A histidine flanked by two arginines marks the binding site on the bacterial UPF0260 protein HCH_02618, where it leads into a C-terminal stretch rich in acidic and aliphatic residues. A 94-residue minibinder was varied against this site, each variant being built on the best design so far and compared with it. All structures and binding outcomes were computational predictions, and none was measured.

Target sequence: MTEARWWEQPLDRLSHAQWESLCDGCGKCCLHKLQDEDSDELYFTAVACRYLDAERVQCSCYTARASKNPDCLIISPENLPKISDWLPKTCAYRLRFENQTLPAWHPLISGGPRSVEAAGQSVRHRTISEDDIDPDDWEELILIDMI

Starting binder sequence: QARERAPYLIELFETPDGQLALRFYRLEGPPERLTKRIREGVTETLEIRLNASIAEARRAVRASVALKRRARREGMSWETFKREAEAIIRRLLQ

The two are predicted to dock like this:
Amino acid sequence: MTEARWWEQPLDRLSHAQWESLCDGCGKCCLHKLQDEDSDELYFTAVACRYLDAERVQCSCYTARASKNPDCLIISPENLPKISDWLPKTCAYRLRFENQTLPAWHPLISGGPRSVEAAGQSVRHRTISEDDIDPDDWEELILIDMI
Amino acid sequence: QARERAPYLIELFETPDGQLALRFYRLEGPPERLTKRIREGVTETLEIRLNASIAEARRAVRASVALKRRARREGMSWETFKREAEAIIRRLLQ
């Protein structure tokens, strides 16, 4: 019998540090999404929150993100049940909430963050700031392979 | 009769060998009708590899969005769109 990995514990048993480490750093949650009116399907766009540091794939104002962007999708143990369906299908928080395993490219499995980009799951170098694109044009920038 | 719509998508990405590129997708049907099977609507692609910084590539994205708006207004054919996209990107990255 192999010992369970800490990220396979119930989410309410994770420390704050473990909770933060569950994020794969993909950056998808900082992308603007469009929803199809008929099917309710969500599509990610290349248009990113202005506070996304696109090179590092990190929020430039992480600790103040709620006040800087009221629409920011902040993932917490309390709100995860309400928002899970709005997260990327590859999001570690969503996967663990749904009791699914993490993908092989997740940094906790691969041993480092470079595997996310190597698997094509990072938004690095795939984005343009919301400040540079008119909202009427966001549908032109749908990322058809981003789930 | 309605003119041919130019329901193109634009993607900025980095190739496996580290080169920035733009990819344009031609979609079957009007662009305002999104479906859960949008990938299955792709009929043709154009890929333009860039020898460019990320800042230059993003300017190419903005120019491409502007071309897409013009293509929609004018009913531009896919062949004309490809030629214009290559020309605009070449001019920007001189």

In the starting model, the binder's first strand ran past target Glu140, Arg126 and His125. A binder loop lay against target Tyr43, Ile144 and Asp145, and the first helix presented basic side chains to target Asp137 and Glu140.

I38L/V61L was predicted to benefit binding relative to the starting design and was carried forward. In the binder's loop, Leu38 rested on target Tyr43 and Ile144 as isoleucine had. In the helix, Leu61 kept valine's contact with target Ile128 and also reached Leu141, while binder Glu11 gained a hydrogen bond to the backbone of target Ile144. Leucine may have fitted these nonpolar surfaces better, although neither substitution was tested alone.

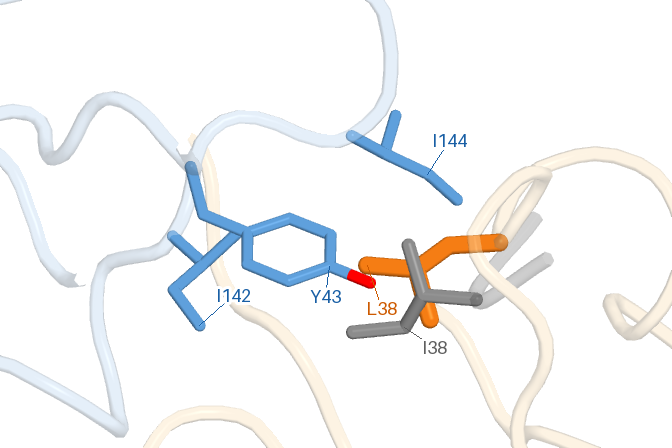
The I38L substitution beside target Tyr43, Ile142 and Ile144, with the old side chain in gray, the new one in orange and target residues in blue. These views use one predicted model apiece and draw its polar contacts as dashes; the discussion ignores those that don't recur across predictions.

With E14M/Y25F, the binder's modelled hold on the target became far looser. Glu14, on the binder's first strand, had formed a salt bridge with target Arg124 and a hydrogen bond with His125, whereas methionine kept only the packing against His125. Phe25, on the second strand, met target Ile144 as tyrosine had. The lost polar contacts were therefore the likelier cause.

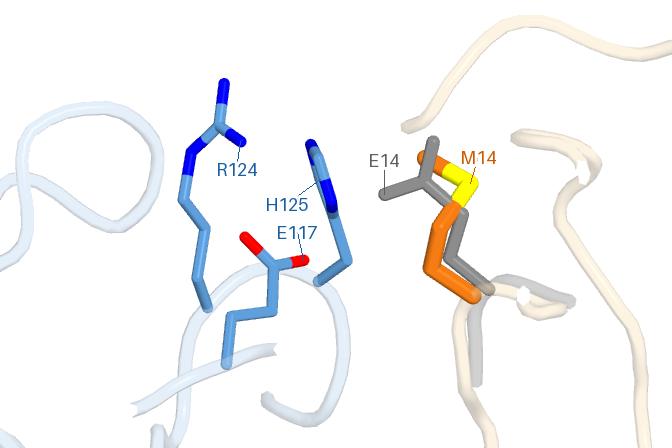
E14M with target Glu117, Arg124 and His125.

Once I54L/R58P was introduced, the computed interaction strengthened, and both helix substitutions were kept. Binder Leu54 preserved the contact with target His125. At position 58, arginine's hydrogen bond to the backbone of target Thr127 gave way to proline packing against Ile128 and Asp132. Proline often disrupts helices, but its compact ring may have suited this close approach; its share of the gain was not isolated.

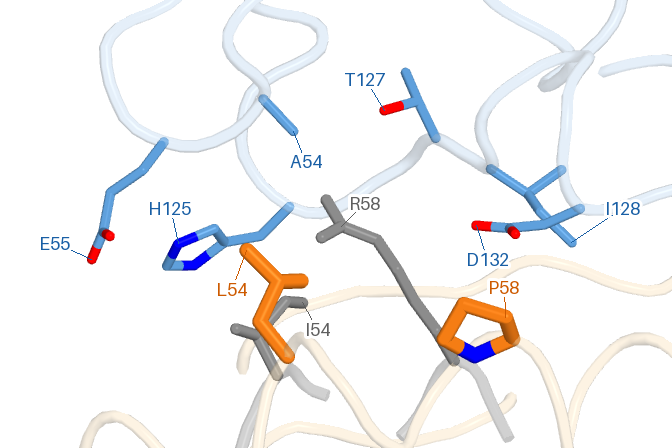
R58P and I54L with target Glu55, His125, Thr127, Ile128 and Asp132.

The Y25W/R62A variant was expected to bind far less avidly than the best design so far. Binder Trp25 still lay against target Ile144, but Ala62 in the helix lost arginine's hydrogen bond to the backbone of target Asp132 and scarcely reached the surface. Binder Glu11 also lost its contact with target Leu143 and its hydrogen bond to Ile144. The missing donor, the bulkier ring or both could have been responsible.

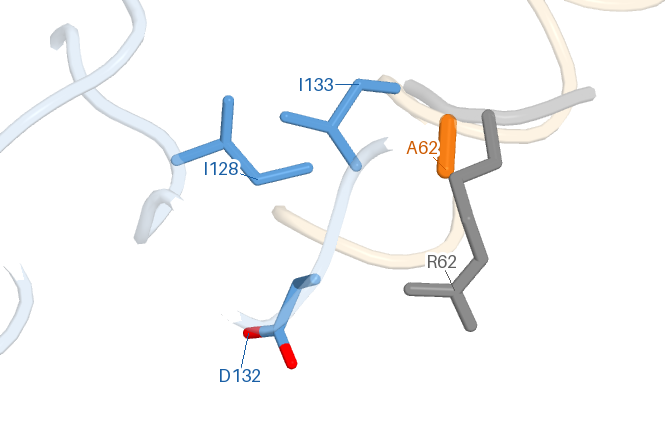
R62A with target Ile128, Asp132 and Ile133.

L12F/P58I was predicted to be detrimental to binding. Leu12, on the binder's first strand, had nestled against target His125 and Arg126, which phenylalanine only grazed. Binder Ile58 retained proline's partners, target Ile128 and Asp132, while binder Leu54 parted from target His125. This suggested that the aromatic ring fitted poorly beside the histidine, though removing the proline may also have contributed.

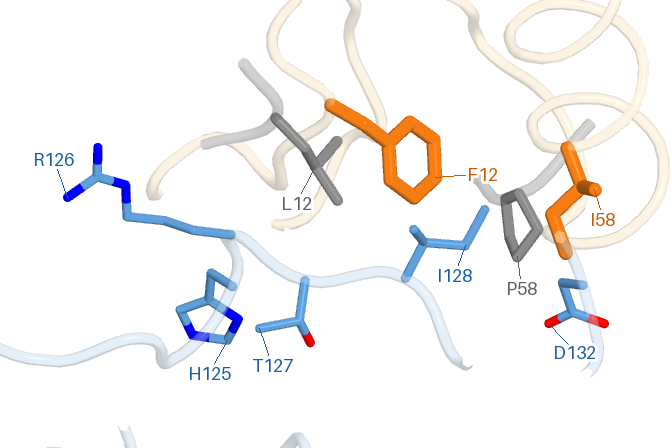
L12F and P58I with target His125, Arg126, Thr127, Ile128 and Asp132.

The modelled effect of E14T/P58L was a looser hold. Binder Thr14 still formed a hydrogen bond with target His125 but, being short and uncharged, lost both the packing there and the salt bridge to Arg124. Binder Leu58 touched target Ile128 and no longer Asp132. Each position gave up contacts, so the decline could not be assigned to one.

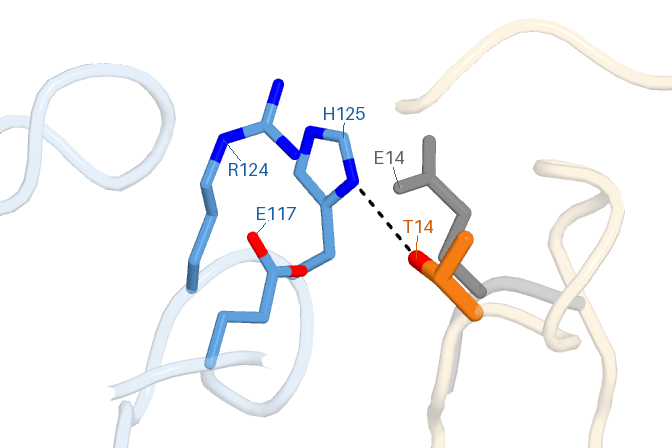
E14T with target Glu117, Arg124 and His125.

After E11W/R69K was introduced, the predicted interaction weakened greatly. Binder Trp11 lay against target Arg126 and Leu143 but lacked glutamate's hydrogen bond to the Ile144 backbone. In the helix, Arg69 had formed salt bridges with target Asp137, Glu139 and Glu140 and a hydrogen bond to the Asp136 backbone; lysine engaged only Asp137. A broad guanidinium group probably spanned this acidic cluster better than an amine, though either substitution could have driven the loss.

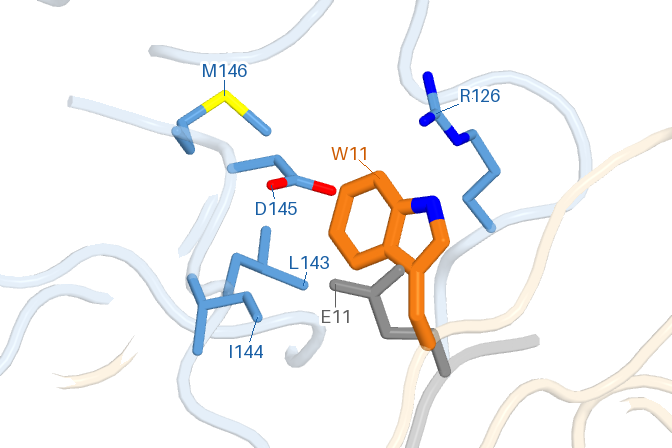
E11W with target Arg126, Leu143, Ile144 and Asp145.

The Y25F/L34W variant was expected to bind about as well as the best design so far and was not kept. Binder Phe25 stayed on target Ile144. In the loop, Trp34 only brushed target Tyr43, where leucine had provided packing and a backbone hydrogen bond. Those contacts and the hydroxyl of binder Tyr25 thus seemed dispensable, which pointed to E14M as the source of the earlier E14M/Y25F loss.

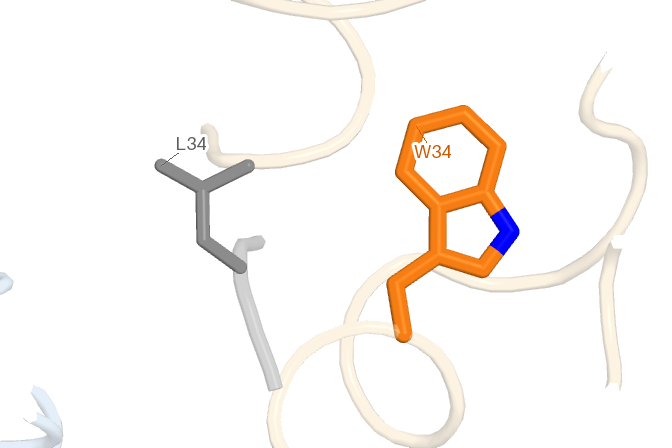
L34W, with the old binder laid onto the new pose and no target residue near enough to be drawn.

E11F/P58H was predicted to be strongly detrimental. Binder Phe11 kept the contact with target Leu143 but lost both the packing and the hydrogen bond at Ile144. Binder His58 stayed against target Ile128 and exchanged the Asp132 contact for a hydrogen bond to the Thr127 backbone. An aromatic residue at position 11 had again accompanied a large decline, again alongside another substitution.

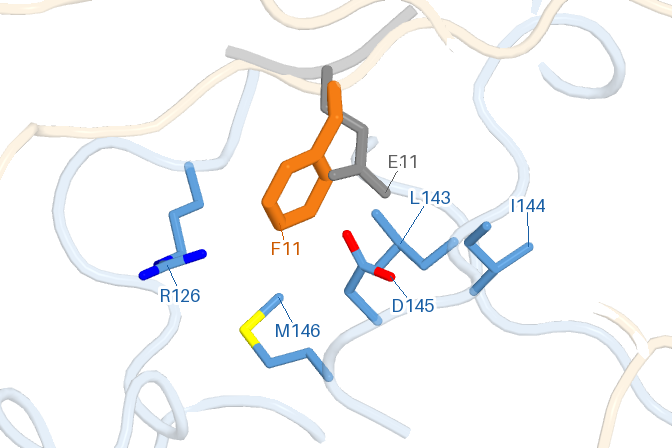
E11F with target Arg126, Leu143, Ile144 and Asp145.

K36R left the modelled hold neither tighter nor looser and was not carried forward. This binder loop residue shifted its packing from target Lys89 to Ile147, but its positive charge remained near Lys89, so any repulsion presumably persisted.

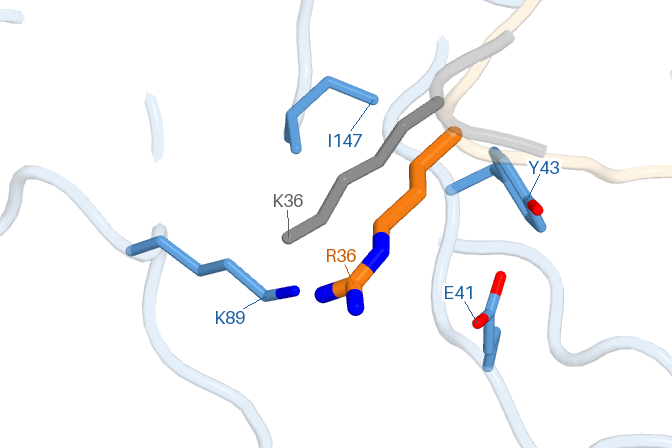
K36R with target Glu41, Tyr43, Lys89 and Ile147.

With L9Y/L34P in place, the computed interaction persisted essentially unaltered, and the pair was set aside. Tyr9, on the binder's first strand, added target Ile142 to the existing Ile144 contact. Binder Pro34 kept the backbone hydrogen bond to target Tyr43 but leaned on Glu41 instead. Binder Glu11 lost its contact with target Leu143 and its hydrogen bond to Ile144, so gains and losses may have cancelled.

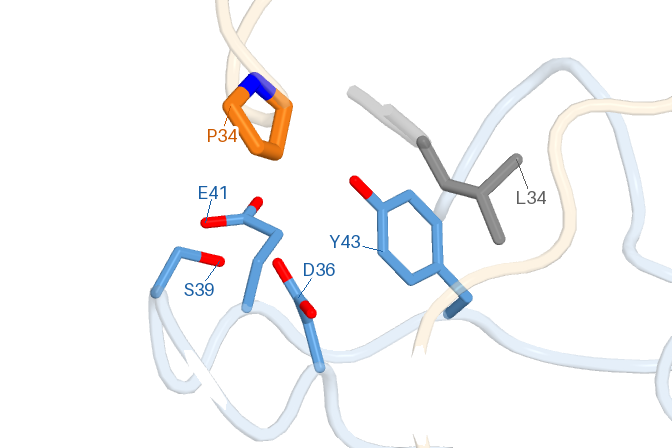
L34P with target Asp36, Ser39, Glu41 and Tyr43, the old binder being laid onto the new pose.

The E11Q variant was expected to bind far less avidly than the best design so far. Glutamine still touched target Leu143 but lost the packing and hydrogen bond at Ile144, and binder Arg39 lost its salt bridge to target Asp145. This single, nearly isosteric substitution implicated the negative charge, perhaps because target Arg126 lay nearby. The hydrogen bond alone did not explain the result, since L9Y/L34P had lost it at no net cost.

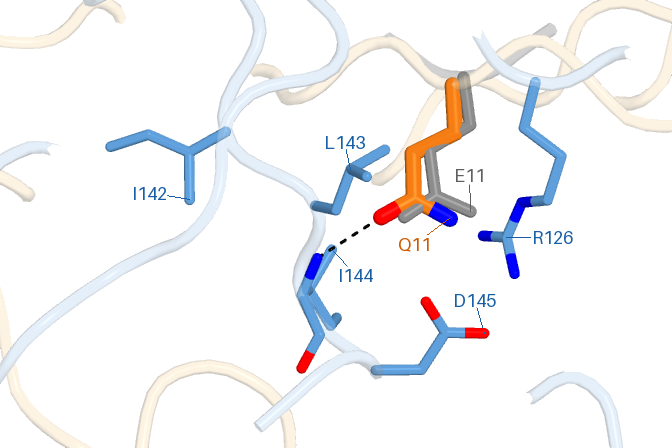
E11Q with target Arg126, Ile142, Leu143, Ile144 and Asp145.

K68M was predicted to benefit binding and was carried forward. In the binder's helix, methionine gave up lysine's salt bridge to target Glu140 and its hydrogen bond to that residue's backbone, keeping only the packing. Binder Ile10 regained its backbone hydrogen bond with target Glu140 and its contact with Leu141, and binder Leu9 again met target Glu140. Removing the amine may have freed the target backbone to pair with the first strand, an exchange apparently worth more than the salt bridge.

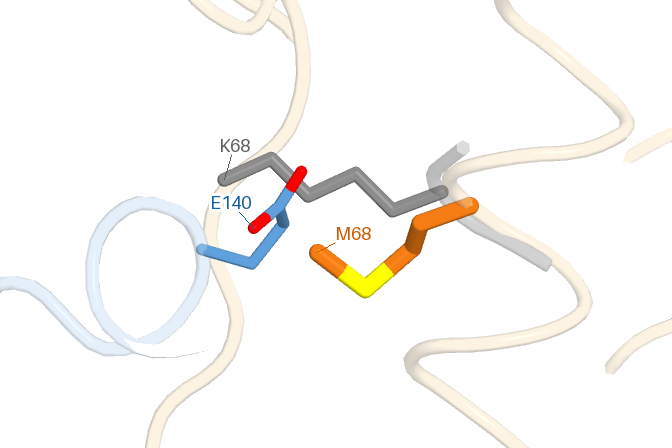
K68M with target Glu140.

With L38W/R62N, the modelled hold became looser. Binder Trp38 lay against target Ile144 and Asp145, abandoning leucine's contact with Tyr43, while binder Asn62 preserved the hydrogen bond to the backbone of target Asp132. Binder Glu11 lost its contact with target Leu143 and its hydrogen bond to Ile144. The large indole may have displaced the target's tail, although a cost from R62N could not be excluded.

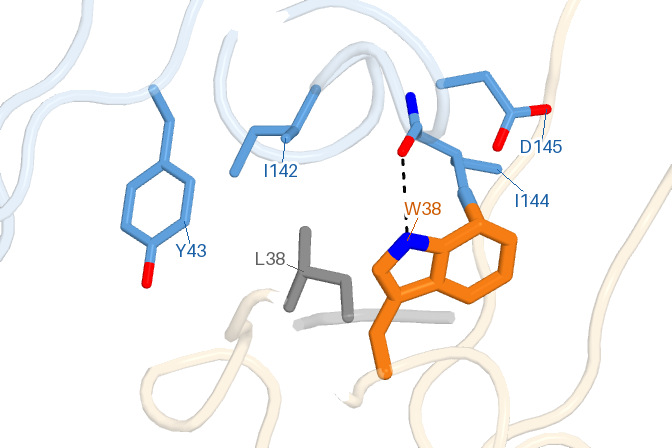
L38W with target Tyr43, Ile142, Ile144 and Asp145.

Once R39L/P58R was introduced, the predicted interaction weakened. In the binder's loop, Leu39 traded the salt bridge with target Asp145 for packing against Ile144. Binder Arg58 formed hydrogen bonds with target Thr127 but lost proline's contacts with Ile128 and Asp132. The new contacts apparently did not compensate for the old, and the two effects were not separated.

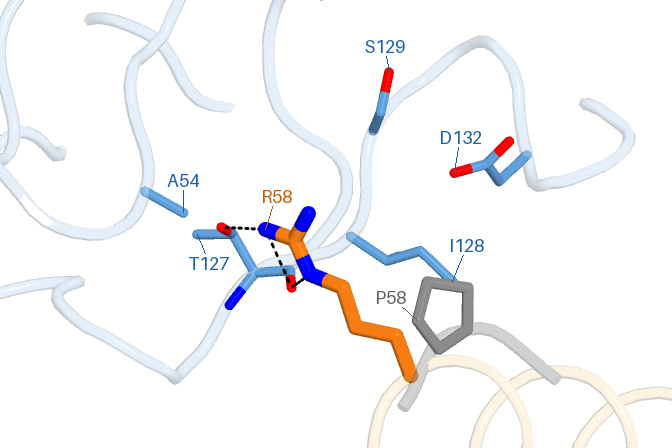
P58R with target Thr127, Ile128, Ser129 and Asp132.

The Y8L/L34F variant was expected to bind about as well as the best design so far and was not retained. Position 8, on the binder's first strand, only skirted target Glu140 with either side chain. Binder Phe34 lost leucine's contact with target Asp36 but kept the backbone hydrogen bond to Tyr43, consistent with a minor role for this side chain.

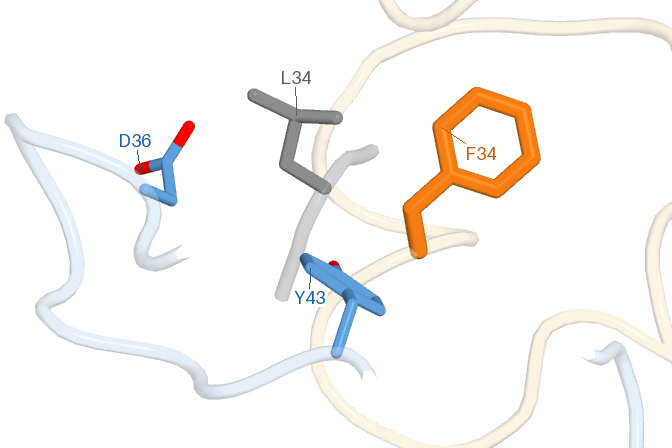
L34F with target Asp36 and Tyr43.

R3N/Y25F was predicted to be neutral for binding and was not adopted. Arg3, in the binder's N-terminal loop, had hardly reached target Glu139, and asparagine made no lasting contact. Binder Phe25 again rested on target Ile144, suggesting that the ring sufficed without its hydroxyl.

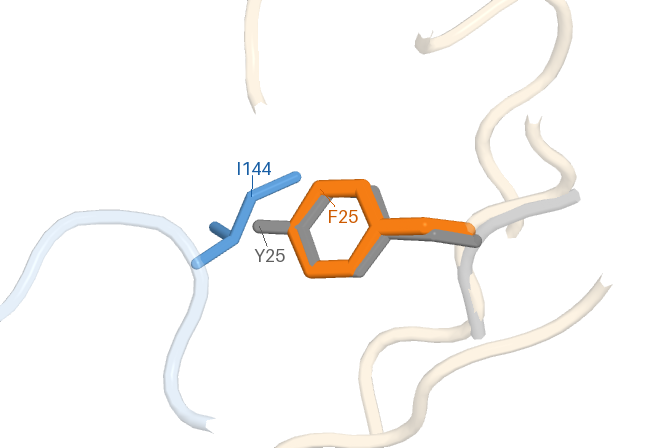
Y25F with target Ile144.

The best design overall carried I38L/I54L/R58P/V61L/K68M. It was predicted to bind far better than the starting design, and its interface was modelled with confidence.

Final binder sequence: QARERAPYLIELFETPDGQLALRFYRLEGPPERLTKRLREGVTETLEIRLNASLAEAPRALRASVALMRRARREGMSWETFKREAEAIIRRLLQ

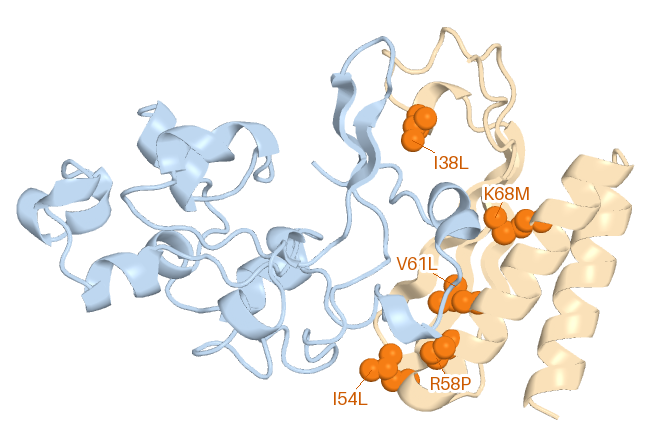
The whole final complex, with the target in pale blue, the binder in pale orange and side chains that differ from the start as orange spheres.

Taken together, the predictions favored glutamate at two positions on the binder's first strand. The evidence was firmest for Glu11, beside target Leu143 and Ile144, where even glutamine was very costly; Glu14, facing target Arg124 and His125, was supported by paired substitutions only. Around them, the favored side chains were nonpolar and of moderate size: leucine at binder positions 12 and 54 against target His125, proline at 58 and leucine at 61 against target Ile128, and leucine at 38 across target Tyr43 and Ile144. Methionine was preferred to lysine at 68, probably because it let binder Ile10 pair with the target backbone. Designs that kept arginine at 39, 62 and 69, opposite target Asp145, Asp132 and the acidic cluster from Asp136 to Glu140, also fared better, though none of these positions was varied alone.

Binder positions 3, 8, 9, 34 and 36 tolerated the substitutions tried, and position 25 accepted tyrosine or phenylalanine. The predictions disfavored variants that removed either strand glutamate, shortened those interface arginines, replaced Pro58, or introduced phenylalanine at position 12 or tryptophan at 25 or 38.